Client: The target is an NAD(P)H-dependent quinone reductase from Lactobacillaceae: MIVDDEAGKDKLRSYFMKFNKPQLDTCSAMIQIFGDTLAFKSYRDLWNKACEDGRITPAKRDEVLNTFLPLYEKAPKSMLVNDSTVDSTIAATQLMLIARAHGYESNPIGGYDTTKAAKVFGLDPERYVPVMAIALGKPAKDGKDEMKSARYPVDKVIEFA

The starting minibinder is: MKIILVIKDADDLREIMEILAEAFGLEEAIKGLKEIIENDDNSEEIKEVAQELLDEYEEELNH

Modelled complex:
């Protein structure tokens, strides 16, 4: 995780589409999520540590690694991108549900230049896939102005039961 | 997975970090708090709140 305050907003503004930029000024937090297409490479270290701690035998460690690592190492790039995107989307959904439980409203954002996002934060664009940004905000203390200032009609955005 | 968190001010950090800890786990939140404290671009106010949270979360992890 990396945290960056006003400098982070300037970085976000550099690749967000114009219609998404106003949320940067009003949100409590903006969270840019990247999928890591090489996340599987940490499996060896995790299983080696479990073996060193005596939680598994070397034979069980090797069996698990020999089962999973070849699948990931032989997978085409498109499969790694898809898997990391699905995992990140599940995590983002959980984040938004938990944020709702804390009284935050959330807004997932996909309207930005996906070719620039990783580079802006110094991340390798061949490894890190931009999945979405999430704006978190609380309603204004008077509440009604925040709902009314959502100038876009609700019936044109999303309708929920 | 890698996330970039940009917050409006330090008053929001505590509750945002609670949300992140619930979503991604306490150990990942601790790692993120350490990154906040070690980043010289972050304000002293943000670092102070992050240190308070780090102390609280490390105590919870060891309980």
């Amino acid at each position: 995780m990396i945290v960056d305050d006003e400098a982070g907003k300037d970085k976000l503004r550099s690749y967000f589409m114009k219609f998404n930029k106003p949320q940067l000024d009003t949100c409590s937090a903006m969270i840019q999520i990247f999928g890591d297409t090489l996340a599987f490479k940490s499996y060896r270290d995790l299983w080696n540590k479990a073996c060193e701690d005596g939680r598994i035998t070397p034979a069980k460690r090797d069996e698990v690694l020999n089962t999973f690592l070849p699948l990931y190492e032989k997978a085409p790039k498109s499969m790694l991108v898809n898997d990391s995107t699905v995992d990140s989307t599940i995590a983002a959904t959980q984040l938004m549900l938990i944020a709702r439980a804390h009284g935050y409203e959330s807004n997932p954002i996909g309207g930005y230049d996906t070719t620039k996002a990783a580079k802006v934060f110094g991340l390798d664009p061949e490894r890190y896939v931009p999945v979405m940004a999430i704006a978190l905000g609380k309603p204004a203390k008077d509440g009604k102005d925040e709902m009314k200032s959502a100038r876009y009609p609700v019936d044109k955005v999303i309708e929920f039961a | 997975m890698k996330i970039i968190l940009v917050i409006k001010d330090a008053d929001d950090l505590r509750e945002i970090m609670e949300i992140l800890a619930e979503a991604f786990g306490l150990e990942e939140a601790i790692k993120g708090l350490k990154e906040i404290i070690e980043n010289d671009d972050n304000s002293e106010e943000i670092k102070e709140v992050a240190q308070e949270l780090l102390d609280e979360y490390e105590e919870e992890l060891n309980h």

Consultant: All structures and binding effects discussed here are predicted, and none is measured.

Client: What do the binder substitutions M1K and I19K do? Binder M1 rests on target I33, S88 and A91, and I19 on target I98, A99, H102 and Y104.

Consultant: Predicted binding is reduced. K1 gains a salt bridge to target D87 but leaves I33 and S88, while K19 loses target A99. Charges probably suit these largely nonpolar patches poorly. The start remains the working design.

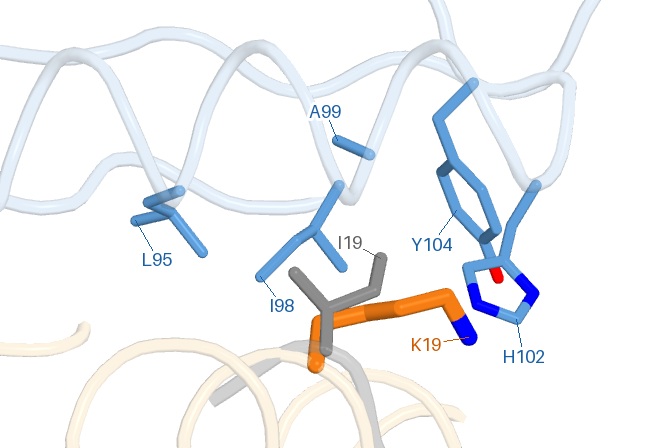
I19K near target I98, A99, H102 and Y104, with the old side chain gray, the new orange and target residues blue. Dashes in these pictures mark polar contacts in a single prediction; the text goes by what most predictions agree on, which may be fewer bonds.

Client: And I7A, E22Y and F24G? I7 grazes target S28 and A29, E22 hydrogen-bonds to target H102, and F24 covers target A91 and L95.

Consultant: This variant underperforms in silico. Y22 lacks that hydrogen bond, G24 makes no lasting contact, and the binder's strand loses some backbone pairing. Any of these could contribute.

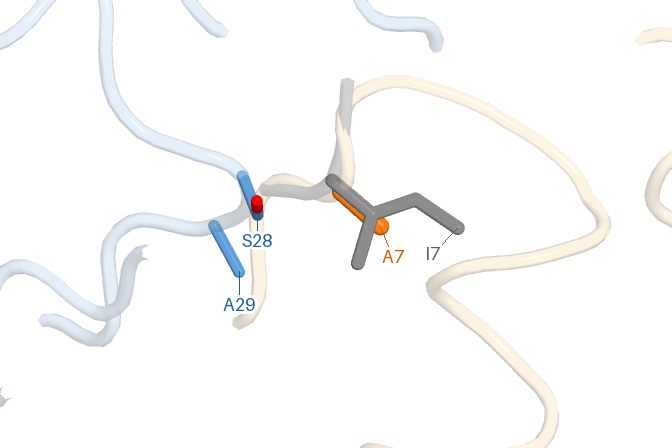
I7A beside target S28 and A29.

Client: What about I4V, D12E and G32A? I4 contacts target I2, F34 and F121; the others hardly reach the target.

Consultant: Predicted binding is unchanged. V4 loses target F34, perhaps offset by E12 hydrogen-bonding to target S28 and Y104 and A32 meeting target M1. Neutral variants are not carried forward.

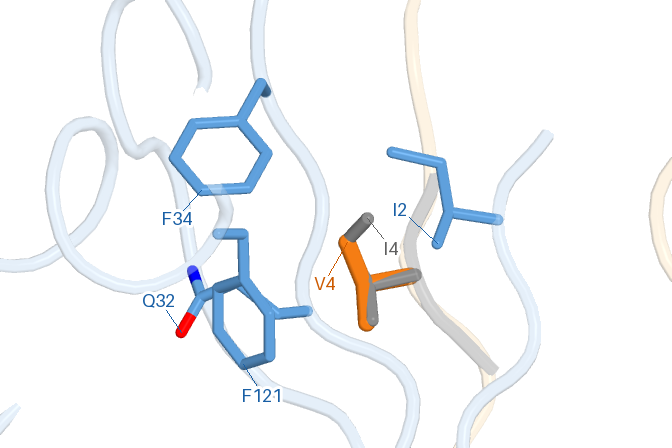
I4V among target I2, F34 and F121.

Client: K2W, E28Q and I36L? K2 lies against target L123 and Y128, E28 skims target M1, and I36 touches target V3.

Consultant: These are predicted to be tolerated. W2 adds target I2 and L36 keeps target V3, so extra bulk at position 2 seems to offer little.

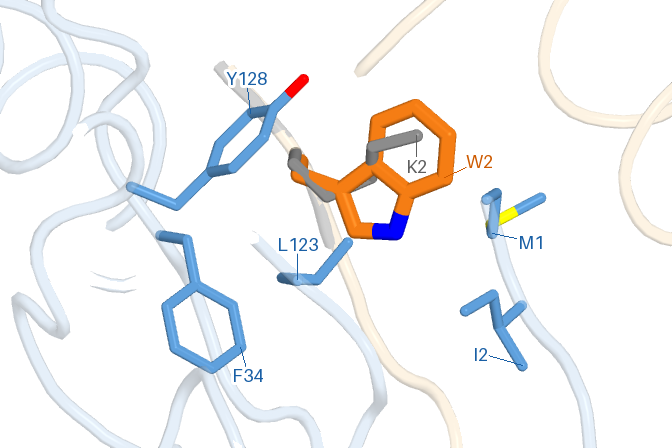
K2W near target I2, L123 and Y128.

Client: How about E15Q and E28N? E15 touches target Y104 and forms a salt bridge with K138; E28 is peripheral.

Consultant: The predicted effect is neutral. Q15 hydrogen-bonds to target Y104, and binder D12 takes over the salt bridge, which may compensate.

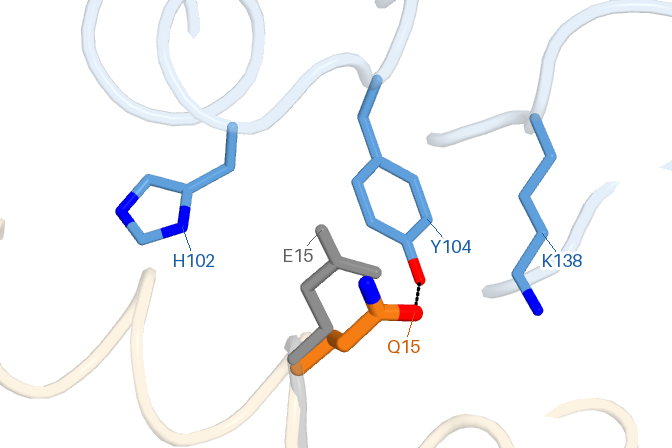
E15Q beside target Y104 and K138.

Client: I4A, V6N and E18Y? I4 sits against target I2, F34 and F121, V6 against target D4, D5, G8, K9 and L12, and E18 brushes target H102.

Consultant: Predicted binding holds steady. A4 loses target I2 and F34. N6 keeps target K9 and L12 and hydrogen-bonds to the D4 and D5 backbone, while Y18 leans on target H102, possibly balancing the loss.

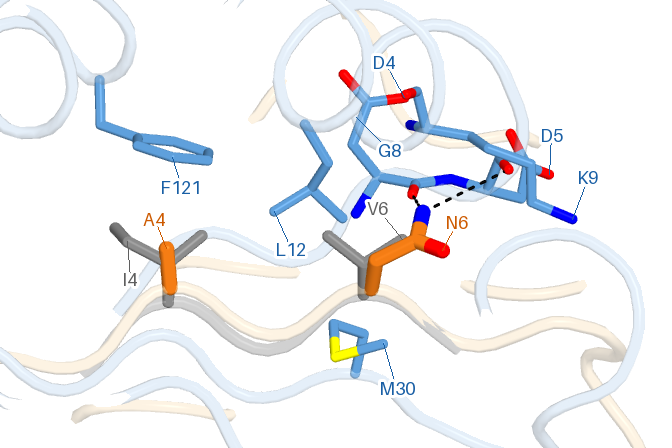
V6N and I4A with target D4, D5, L12 and F121.

Client: What of F24N, E28W and D41Y? F24 covers target A91 and L95; the others make only glancing contact.

Consultant: They are predicted to be tolerated. N24 largely lets go, while W28 reaches target M1. The phenylalanine appears dispensable, at least in this combination.

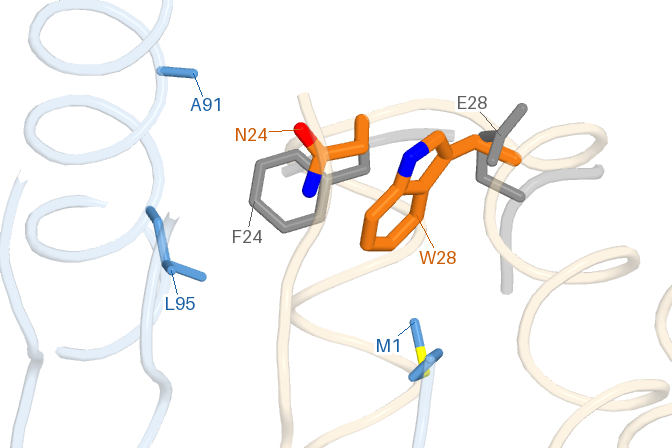
F24N and E28W near target M1, A91 and L95.

Client: K2I, I4F and I19M? The old side chains touch the target around Y128, F121 and I98, respectively.

Consultant: Predicted binding is about the same. Target L123 passes from binder position 2 to F4, and M19 keeps isoleucine's partners. These sites seem to accept other hydrophobic shapes.

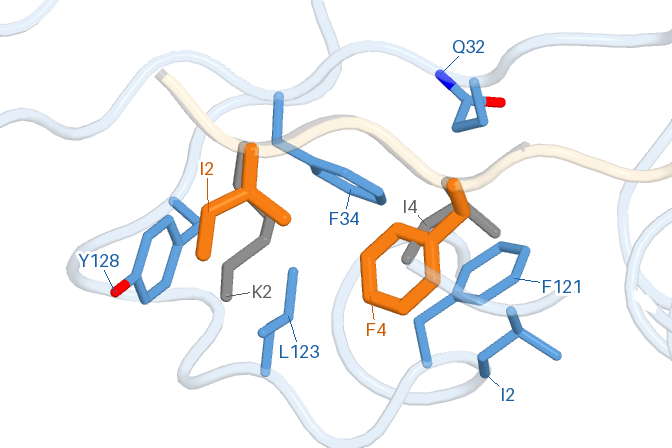
I4F and K2I among target F34, F121, L123 and Y128.

Client: E15P and E18R? E15 contacts target Y104 and K138, and E18 brushes target H102.

Consultant: Predicted binding is improved, and this becomes the working design. P15 keeps target Y104 without the salt bridge, R18 remains marginal, and binder E22 settles against target H102. Some strand pairing is lost, so the contacts do not readily explain the gain, and neither substitution can be credited alone.

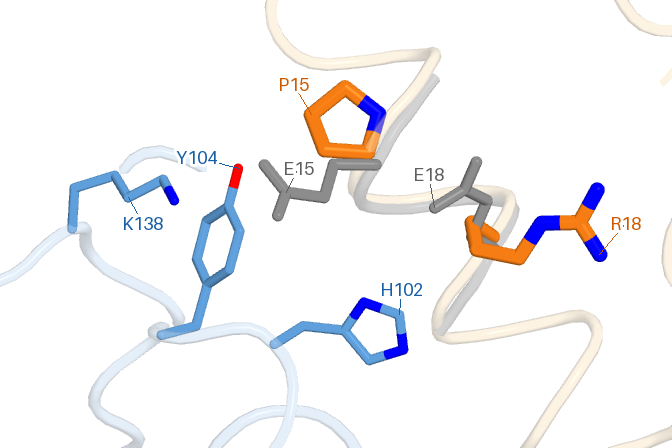
E15P and E18R near target H102, Y104 and K138.

Client: What about K8N and L20D? K8 pairs with the backbone of target S28, and L20 grazes target I31 and L95.

Consultant: Predicted binding is unchanged. N8 adds hydrogen bonds to target K9 and the L24 and C27 backbone. Lost packing elsewhere, and binder D41 nearing the like-charged target D4, may cancel any benefit.

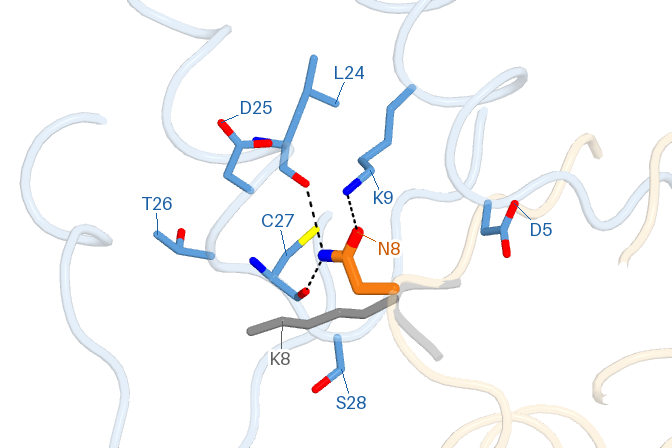
K8N beside target K9, L24, C27 and S28.

Client: M1S, I16L and N42Q? Binder M1 rests on target I33, S88 and A91, I16 on target A29, Y104 and L136, and N42 skims target V3.

Consultant: The predicted effect is negative. S1 hydrogen-bonds to target S88 and Q42 to the target V3 backbone, but methionine's packing disappears and L16 misses target L136. The polar gains apparently cannot replace nonpolar contact.

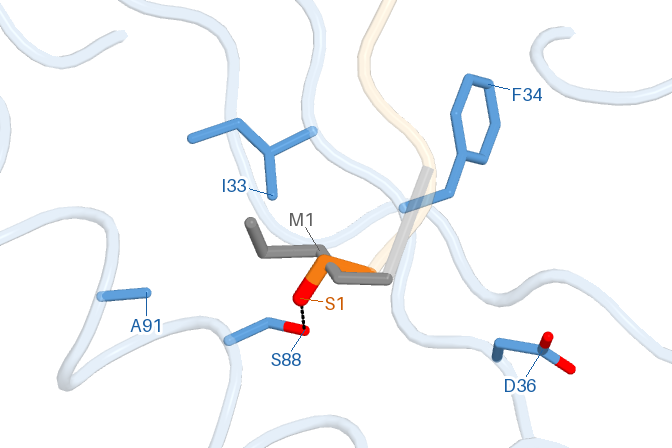
M1S near target I33, S88 and A91.

Client: And M1T with K2I, replacing that same methionine and the lysine on target L123 and Y128?

Consultant: Predicted binding is weaker. T1 only hydrogen-bonds to target S88, and binder I2 loses target L123. Since K2I appears in an earlier neutral variant, losing methionine is the likelier cause.

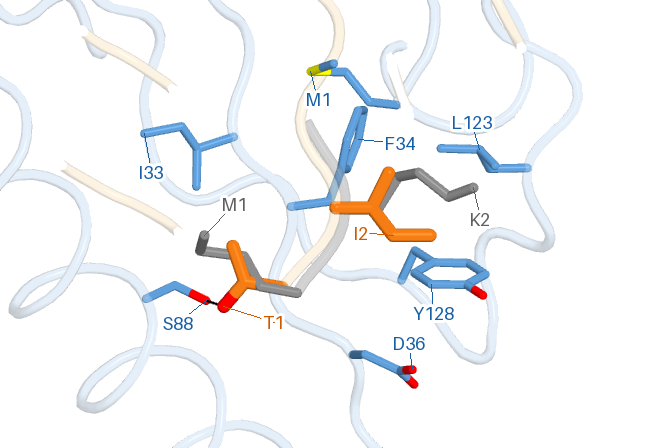
K2I and M1T with target I33, S88, L123 and Y128.

Client: K2S, I4V and I16L? K2 touches target L123 and Y128, I4 target F34 and F121, and I16 target A29, Y104 and L136.

Consultant: The combination is predicted to be damaging. V4 keeps its partners and adds target I2, but S2 loses target L123 and L16 again loses target L136. Thinner packing is a plausible reason.

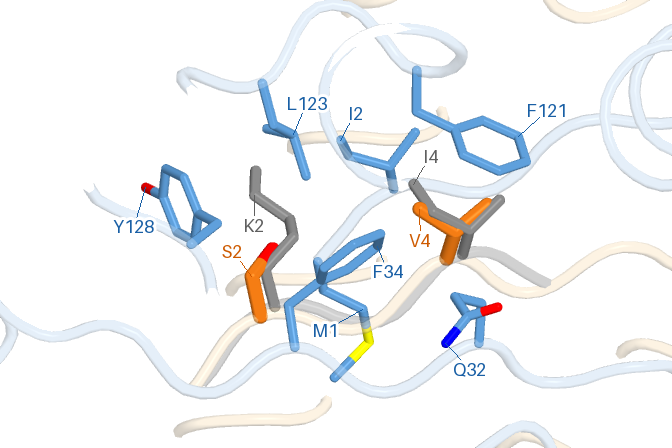
I4V and K2S among target F34, F121, L123 and Y128.

Client: How about K2H, D12E and E35R? K2 lies on target L123 and Y128, D12 touches target S28, and E35 hydrogen-bonds to the target M1 backbone.

Consultant: This variant outperforms the working design in silico and replaces it. H2 keeps lysine's contacts, E12 adds a hydrogen bond to target S28, and R35 loses its bond. Glutamate's longer reach may help, though D12E also occurs in a neutral variant, so the cause is unresolved.

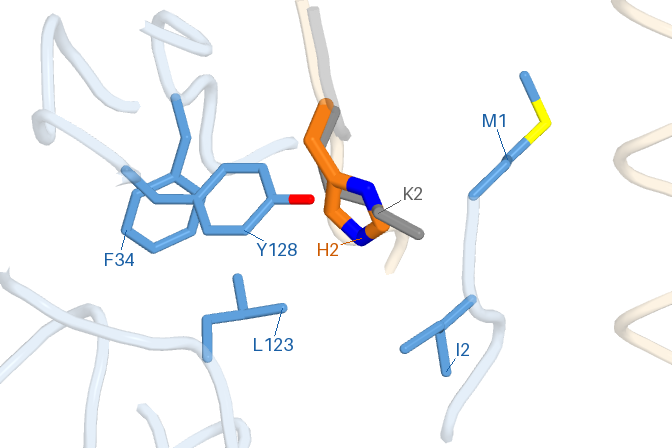
K2H beside target F34, L123 and Y128.

Client: V6S and R35N? V6 nestles against target G8, K9 and L12, while R35 hardly reaches target M1.

Consultant: Predicted binding is reduced. S6 retains only backbone pairing with target M30, and N35 stays marginal. Serine is probably too small to fill valine's place.

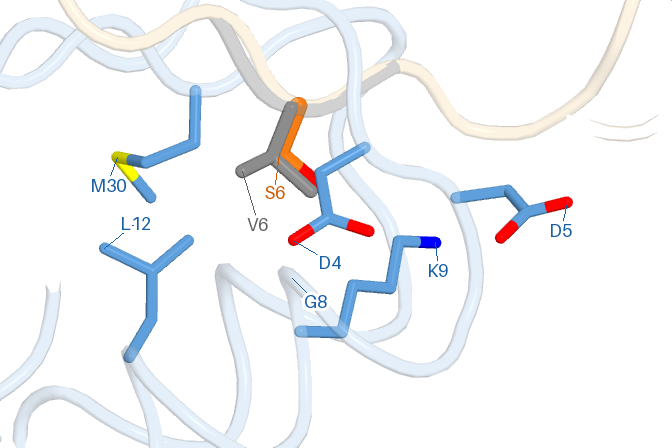
V6S near target G8, K9, L12 and M30.

Client: H2M and V6N? H2 touches target L123 and Y128, and V6 target G8, K9 and L12.

Consultant: The pair is predicted to be tolerated. M2 trades target L123 for target M1. N6 keeps target L12 and hydrogen-bonds to K9 and the D5 backbone, which may explain why it fares better than serine.

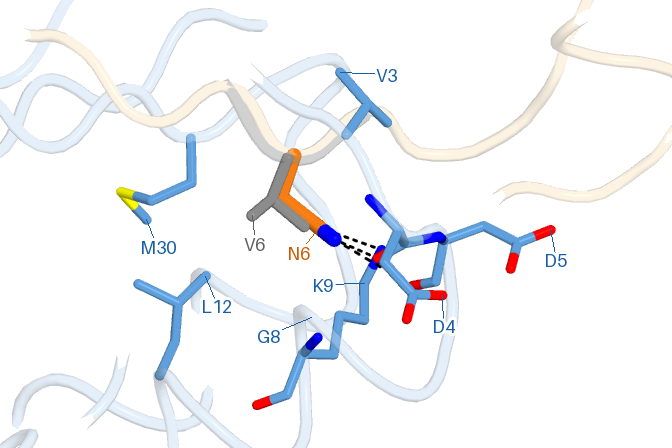
V6N beside target D5, K9 and L12.

Client: What about M1L and R18E? Binder M1 contacts target I33, S88 and A91, and R18 brushes target H102.

Consultant: Predicted binding is weaker. L1 misses target I33, suggesting that hydrophobicity without methionine's reach is insufficient. Binder E22 also stops resting against target H102, so the charge reversal may contribute.

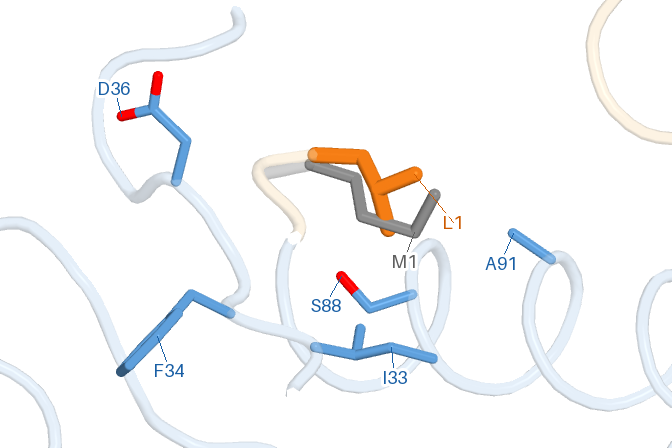
M1L near target I33, S88 and A91.

Client: And V6S, K8N and D9K? V6 meets target G8, K9 and L12, K8 pairs with target S28, and D9 has no stable partner.

Consultant: This variant underperforms in silico. S6 hydrogen-bonds to the target D5 backbone and N8 to target K9, L24 and C27, while binder K9 stays free. Losing valine's packing and the pairing with target S28 probably outweighs those bonds.

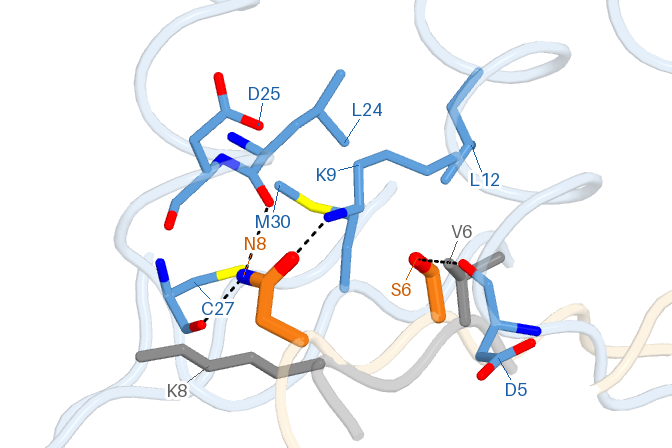
V6S and K8N with target D5, K9, L12, L24 and C27.

Client: Which design is best overall?

Consultant: The one carrying K2H, D12E, E15P, E18R and E35R, which far outperforms the start in silico and has a confidently predicted interface: MHIILVIKDADELRPIMRILAEAFGLEEAIKGLKRIIENDDNSEEIKEVAQELLDEYEEELNH

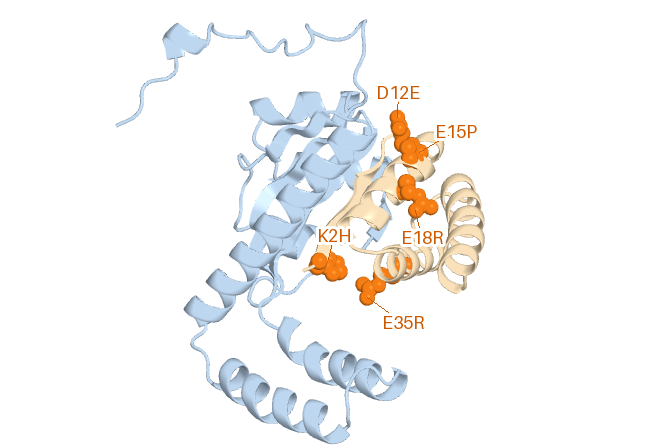
The final complex, with the target pale blue, the binder pale orange and side chains that differ from the start as orange spheres.

Client: What does this target want from a binder?

Consultant: The predictions favor a binder strand whose backbone pairs with target M30, Q32 and F34 on one side and I2 and D4 on the other. They favor methionine at binder position 1, reaching target I33, and a hydrophobic residue at 4, against target F121. Position 6 suits valine or asparagine, both touching target L12, while position 2 accepts varied larger side chains.

On the binder's helix, the favored design places E12 at target S28, P15 at target Y104, I16 at target L136, nonpolar I19 at target A99 and E22 at target H102.

The predictions argue against replacing binder M1, shrinking V6 to serine and, less certainly, introducing I16L or I19K, although no variant isolates any of these. Extra hydrogen bonds generally do not improve predicted binding when they cost nonpolar packing.